Mutating a nanobody against a glyoxalase family protein

The target is Glyoxalase/bleomycin resistance protein/dioxygenase.

Target sequence: MVRQIAPLFFTVDIPRTLAYYKEKLGFECLGTWQDPPVYAIVARDRQVIHFRCAPPPTPNPDKYRDELLDAYLFVEDADALYAEYAAQGVEFTRGVANMPWHSREFVVKDCDGRLLAFGANL

Starting nanobody, numbered sequentially: QVQLQESGGGLVQAGGSLRLSCTYSGQALIILSLGWFRQAPGKERETVATIMATGGFTQYADAVKGRFTISRDNAKDTVYLEMNSLKPEDTAVYYCASLDYTDEGKLKMNWGQGTQVTVSS

Predicted structure:
């Protein structure tokens, strides 16, 4: 039985990434490892993301044209979260809208160019 | 919740070695790290060594670097502290601990009962 799944993302700057995820996306830091940090774990609503200090992989050249997501987050209220993130000045590559697959969703570009989708079932 | 039980403490002469063991059981949403802490009489509890539950990264207090080694045996749910080149200043009660993220979405430290290490000159 698989109990959990969590993305592990790479960054060359863990303190900067932690600040972004805390201040912009509302994640809390559960812990850092080493000084300066080489690994960190953040969470929001019991959902976790891991960060490791390493160069991110070179993105697919079609990433932004084809919207190649790094994660999809299911949320209870896409409009409320969209409004929260807009108030924080978050960069959106796609504003909140109803999609043909019965989802109300939006897409965020994070501090390292990752694409995070947030969607709620209609 | 996680429960921890230490063993392996005792009396040892300066320059000697000792191995502490800690078995852990129970559940949390995530066990973030495991570690060894110590408290000498009249002093605050201090970190000795920690190991990430994921990835196995370790961290040591400056006072023990090069002398102590933390390790983990996942098959036995056991974390170890190998203590070499022991000094009288290492005399303390040693505690095993876990840092967990609970099902309630909170960080929690869980502590064992402690094991005495006494280093004589």
């Amino acid at each position: 039985m698989v109990r959990q799944i969590a993305p592990l993302f790479f960054t060359v700057d863990i303190p900067r990434t932690l600040a972004y995820y805390k201040e912009k996306l509302g994640f809390e830091c559960l812990g850092t490892w080493q000084d300066p940090p080489v690994y960190a774990i953040v969470a929001r609503d019991r959902q976790v993301i891991h960060f490791r200090c390493a160069p991110p992989p070179t993105p697919n050249p079609d990433k932004y044209r084809d919207e190649l997501l790094d994660a999809y987050l299911f949320v209870e209220d896409a409009d409320a979260l969209y409004a929260e993130y807009a108030a924080q000045g978050v960069e959106f590559t796609r504003g909140v809208a109803n999609m043909p697959w019965h989802s109300r969703e939006f897409v965020v570009k994070d501090c390292d160019g990752r694409l995070l989708a947030f969607g709620a079932n209609l | 919740q996680v429960q921890l039980q230490e063993s392996g403490g005792g009396l040892v002469q300066a320059g000697g070695s000792l191995r502490l063991s800690c078995t852990y059981s129970g559940q949390a949403l995530i066990i973030l790290s495991l570690g060894w802490f110590r408290q000498a009489p009249g002093k605050e509890r201090e970190t000795v060594a920690t190991i990430m539950a994921t990835g196995g990264f370790t961290q040591y207090a400056d006072a023990v670097k090069g002398r102590f080694t933390i390790s983990r045996d996942n098959a036995k749910d056991t974390v170890y502290l190998e203590m070499n080149s022991l000094k009288p200043e290492d005399t303390a009660v040693y505690y095993c601990a876990s840092l967990d993220y609970t099902d309630e979405g909170k960080l929690k430290m869980n502590w064992g009962q402690g094991t005495q290490v006494t280093v004589s000159s």

All structures and binding effects described here are computed predictions, not laboratory measurements.

Trial 1 makes F57I in the nanobody's CDR2 loop. The starting design, our first baseline, has no reliable placement on the target, so what F57 touches is unknown. The variant ranks lower and is dropped. It cannot be placed either, leaving no contacts to explain why.

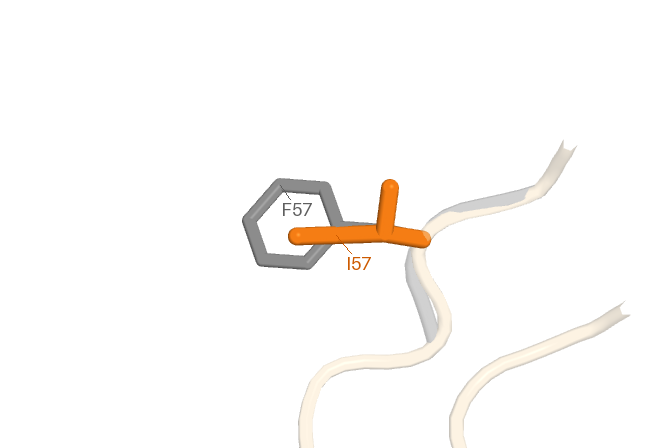
F57I, with the old side chain gray and the new one orange; target residues, blue in close-ups, are too distant to draw here. In every panel, a dashed line is a polar contact in that particular model; the text goes by what most predictions agree on, which may be fewer bonds.

Trial 2 makes L29Y in CDR1, again with the old residue's contacts unknown. Computed binding goes up, and this becomes the baseline. Y29 lies against target Q4 and R46, with a backbone hydrogen bond to Q4 and a hydrogen bond to the R46 backbone. Tyrosine's ring and hydroxyl probably suit this polar patch better than leucine does.

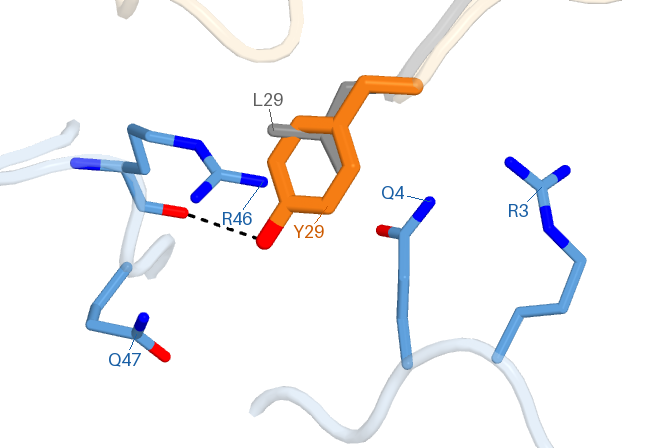
L29Y beside target R3, Q4, R46 and Q47.

Trial 3, S33V, replaces a CDR1 serine that grazes target W33. The modelled interaction gets weaker, so serine stays. The variant's placement is uncertain; perhaps a branched side chain crowds this spot.

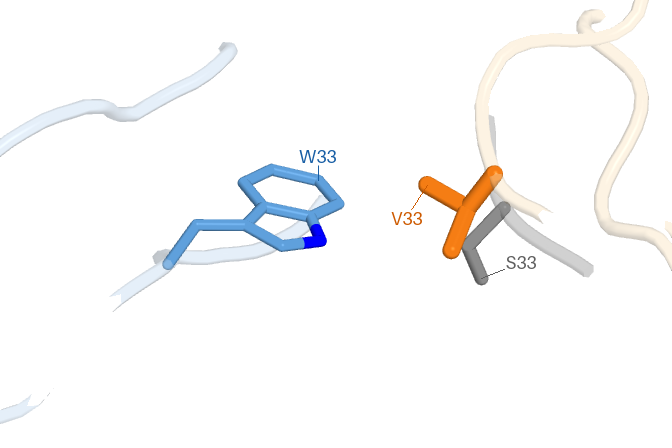
S33V beside target W33.

Trial 4, F57M, replaces a ring resting on target W33, Q34, V38 and Y39. It ranks far lower and is discarded. No dependable pose remains, possibly because flexible methionine fits this largely aromatic surface poorly.

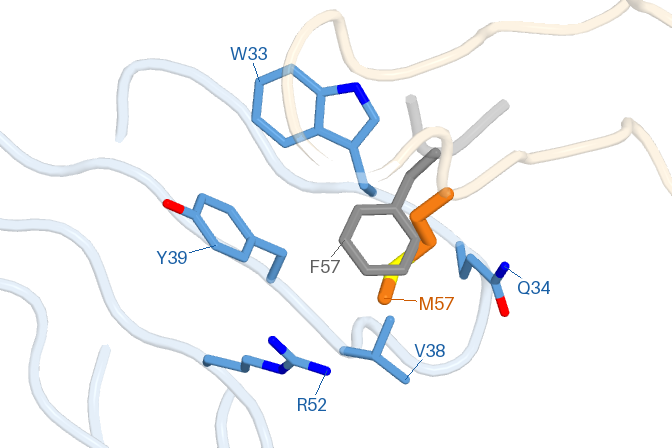
F57M with target W33, Q34, V38, Y39 and R52.

Trial 5, Y101T, changes a CDR3 tyrosine that contacts target L30, A43, R46 and V48. It is predicted to impair binding severely, and Y101 stays. The nanobody loses its defined position, plausibly because threonine is too short to span this mostly nonpolar patch.

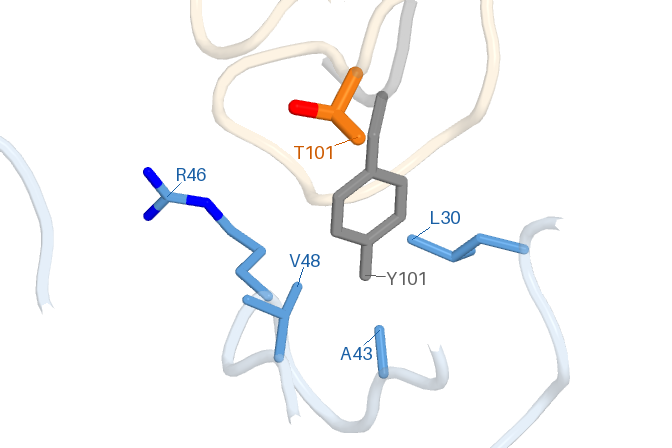
Y101T with target L30, A43, R46 and V48.

Trial 6 makes F57I with Y29 present, replacing the ring on target W33, Q34, V38 and Y39. It ranks higher and is kept. I57 retains all those partners but W33, so the contacts do not explain the gain. The contrast with trial 1 suggests that a mutation's value can depend on an anchor elsewhere.

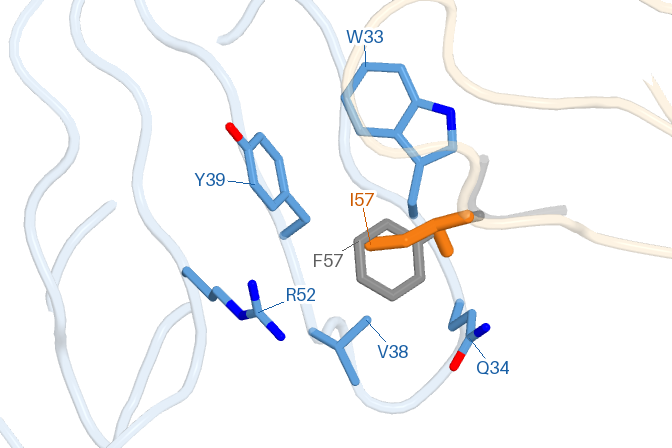
F57I with target W33, Q34, V38, Y39 and R52.

Trial 7, D103Y/G105E, changes two CDR3 residues that only brush target R46. The pair is predicted to boost binding and joins the baseline. Both now lie against R46, and E105 forms a salt bridge with it. E105 also hydrogen-bonds to the backbone of target D45, despite their like charges. Engaging the arginine probably outweighs that repulsion, though neither mutation can be credited alone.

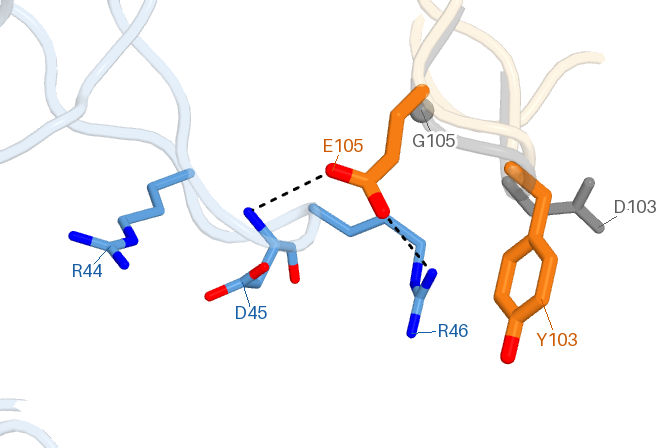
D103Y/G105E near target R44, D45 and R46.

Trial 8, M52F/Y103A, alters the CDR2 methionine on target W33 and Y39 and the tyrosine on target R46. Computed binding goes down sharply, and both are rejected. No reliable pose emerges; crowding by phenylalanine, lost tyrosine packing or both could be responsible.

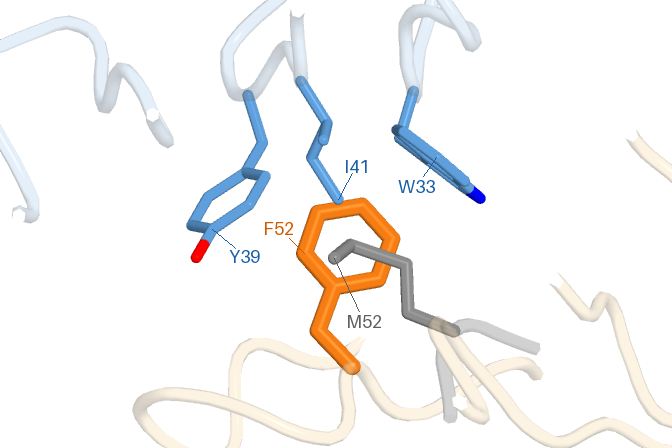
M52F with target W33, Y39 and I41.

Trial 9, Y29L/I57F, restores two starting residues, where Y29 bonds to target Q4 and R46 and I57 touches target Q34, V38 and Y39. It ranks far lower, and the baseline stands. As with earlier designs carrying leucine at 29, placement is unreliable, which fits an anchoring role for Y29.

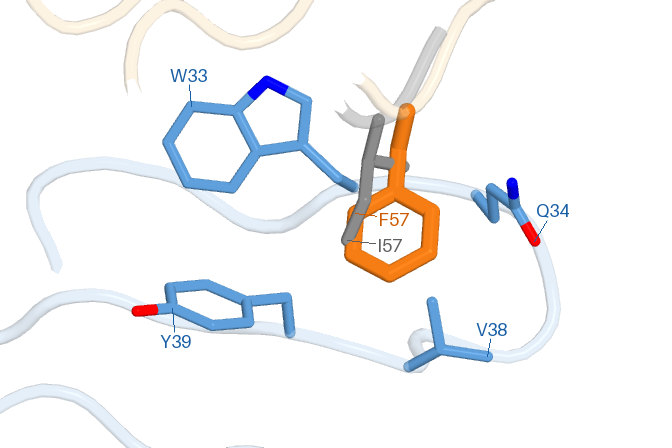
I57F with target W33, Q34, V38 and Y39.

Trial 10, G55A/L99K, changes a CDR2 glycine with no consistent contact and a CDR3 leucine that skims target L30. The modelled interaction gets stronger, and both carry forward. A55 meets target Y39 and K99 hydrogen-bonds to the L30 backbone, although nanobody Q59 leaves target W33. The added methyl group and the new hydrogen bond may each contribute.

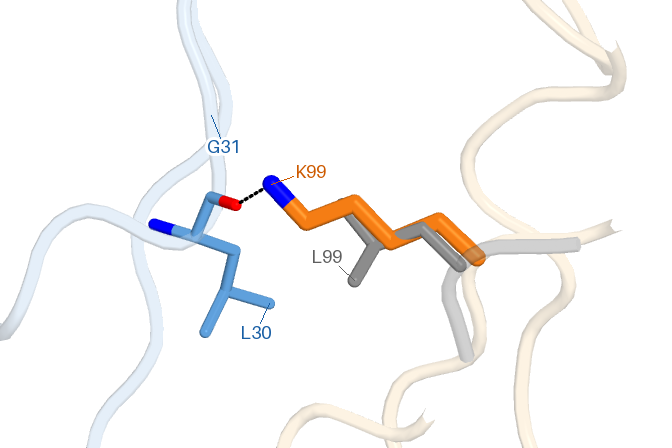
L99K beside target L30 and G31.

Trial 11, T58L, changes a CDR2 residue whose backbone bonds to target Q34. Computed binding is about unchanged, so T58 stays. The bond survives, as expected for one that needs no side chain, while contacts gained and lost elsewhere appear to balance.

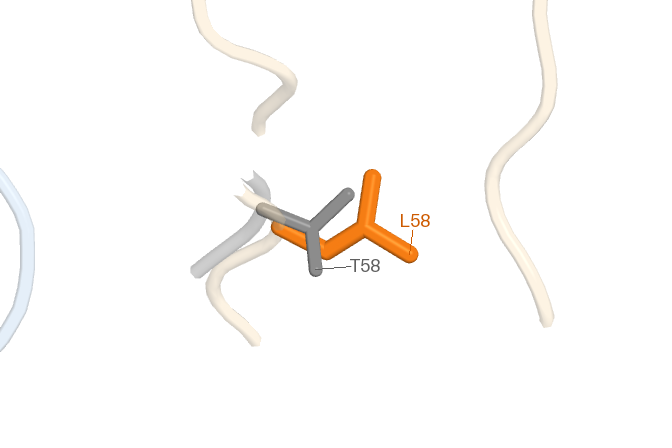
T58L, with no target residue near enough to draw.

Trial 12, Y29F/E105G, alters the tyrosine bonded to target Q4 and R46 and the glutamate paired with R46. It is predicted to diminish binding and is set aside. F29 still leans on R46 but makes neither hydrogen bond, and G105 cannot form the salt bridge. Either polar loss could account for the decline.

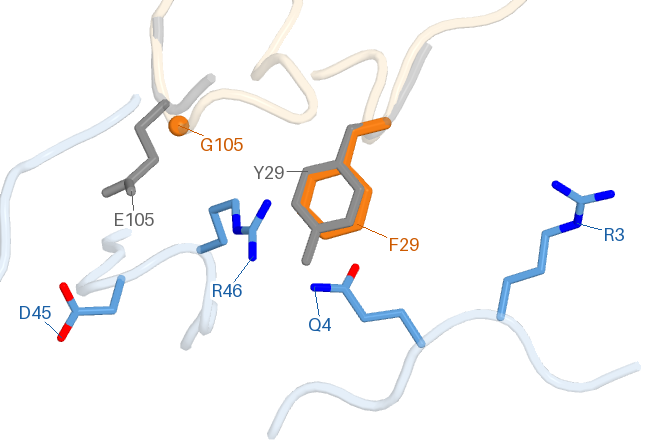
Y29F/E105G with target R3, Q4, D45 and R46.

Trial 13, M52A/E105G, trims the methionine on target W33 and Y39 and the glutamate on target D45 and R46. It ranks lower and is not kept. A52 reaches only W33, the salt bridge disappears, and nanobody Y103 slips off R46. A new contact between nanobody T54 and target H50 apparently cannot compensate.

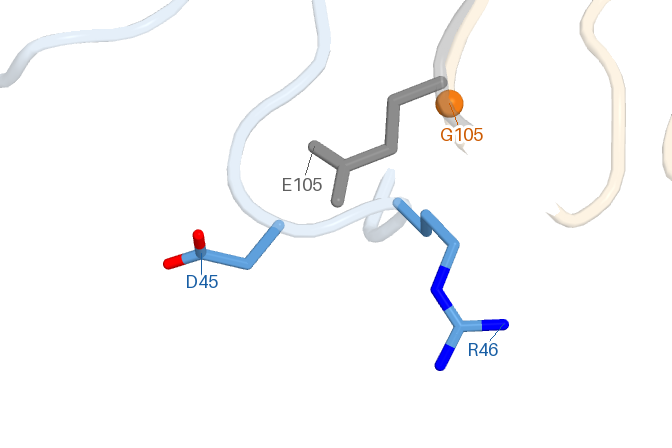
E105G beside target D45 and R46.

Trial 14, Y101L, replaces the ring spanning target L30, A43, R46 and V48. The modelled interaction gets much weaker, so tyrosine stays. L101 touches only L30. Together with the threonine result, this suggests that the site needs a ring's reach and breadth, beyond simple hydrophobicity.

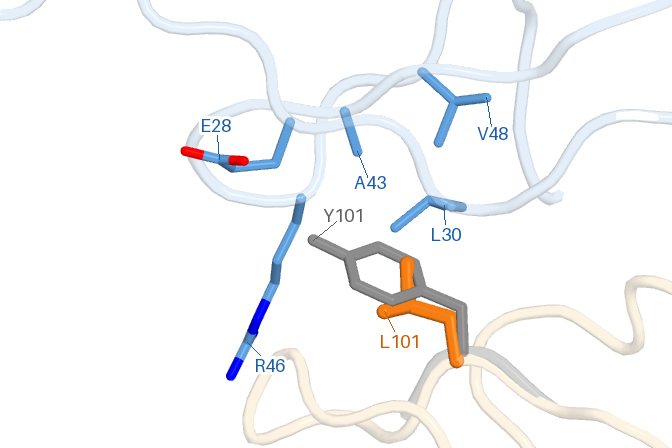
Y101L with target E28, L30, A43, R46 and V48.

Trial 15, Y29H/L107F, changes the tyrosine at target Q4 and R46 and a CDR3 leucine on target L30. Computed binding goes down steeply, and neither is adopted. H29 keeps the R46 contacts but loses the Q4 bond, while F107 still meets L30. Nanobody I30, L32 and S33 each lose packing, so a disturbed CDR1 may outweigh new contacts elsewhere.

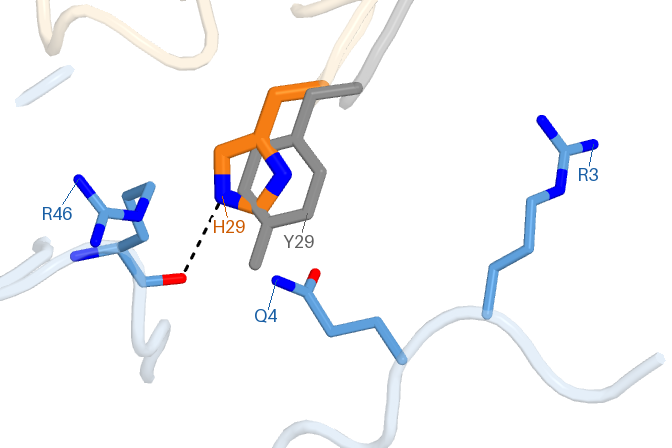
Y29H with target R3, Q4 and R46.

Trial 16, K99V, replaces the lysine bonded to the backbone of target L30. It is predicted to impair binding, and K99 remains. Valine makes no lasting contact, suggesting that lysine's length and hydrogen-bond donor matter in their own right.

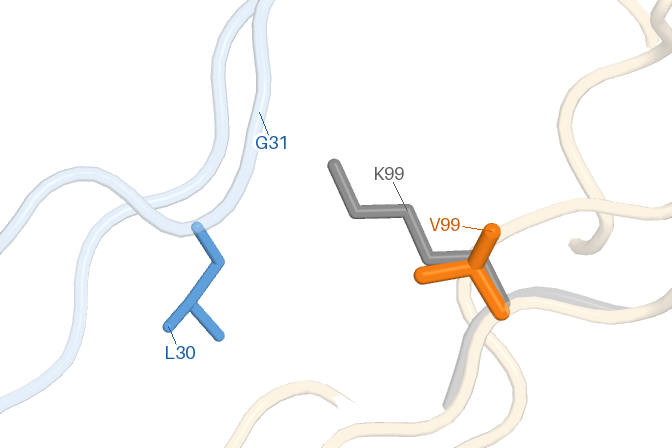
K99V beside target L30 and G31.

Trial 17, Y29T, exchanges the tyrosine bonded to target Q4 and R46 for a smaller hydroxyl-bearing residue. It ranks far lower and is dropped. The pose becomes uncertain, so the hydroxyl probably needs the ring to position it and supply packing.

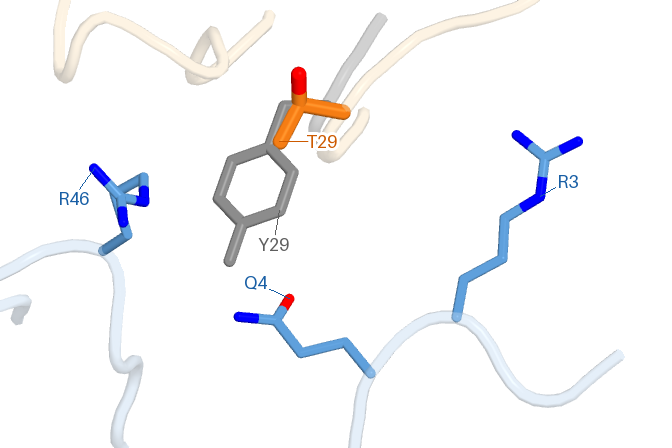
Y29T with target R3, Q4 and R46.

Trial 18, Q59L/L107V, changes a CDR2 glutamine bonded to the backbone of target Q34 and the leucine on target L30. The modelled interaction gets weaker, and the baseline holds. L59 only grazes Q34, and although V107 still contacts L30, nanobody K99 loses its bond there. The lost hydrogen bonds are a likely cause, but the two mutations cannot be separated.

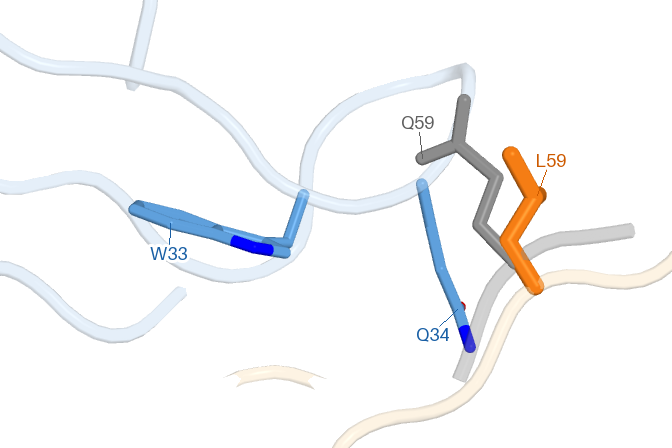
Q59L beside target W33 and Q34.

The best design overall comes from trial 10 and carries L29Y/G55A/F57I/L99K/D103Y/G105E. It ranks far higher than the start, with moderate confidence in its predicted interface.

Final sequence: QVQLQESGGGLVQAGGSLRLSCTYSGQAYIILSLGWFRQAPGKERETVATIMATAGITQYADAVKGRFTISRDNAKDTVYLEMNSLKPEDTAVYYCASKDYTYEEKLKMNWGQGTQVTVSS

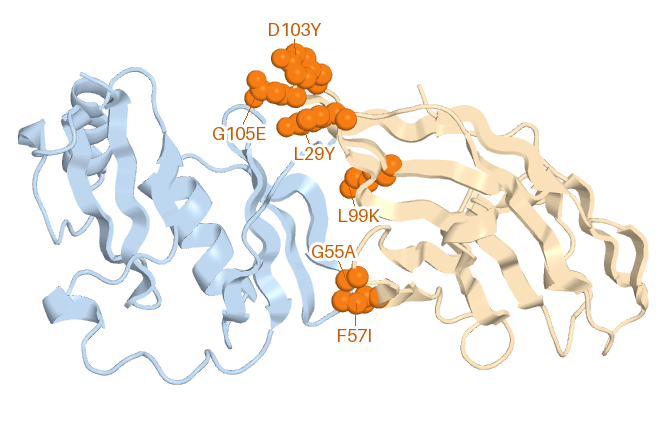
The final complex, with the target pale blue, the nanobody pale orange and side chains that differ from the start as orange spheres.

Against this target, the predictions favor tyrosines at nanobody positions 29 and 101, the first bonding to target Q4 and the R46 backbone, the second covering target L30, A43, R46 and V48. They also favor surrounding R46 with an aromatic residue at 103 and an acidic one at 105, although these changed only in paired mutations.

Around target W33, V38 and Y39, the favored nanobody residues are serine at 33, methionine at 52, alanine at 55 and, once Y29 is present, isoleucine at 57. Long polar side chains at 99 and 59 reach the backbones of target L30 and Q34, while nanobody I30, L32 and L107 add nonpolar packing. Support for 52, 55, 59 and 107 also comes from pairs, and 30 and 32 are untested. Above all, the predictions argue against replacing Y29 or Y101 with smaller residues, placing methionine at 57, or stripping away the hydrogen bonds and salt bridge.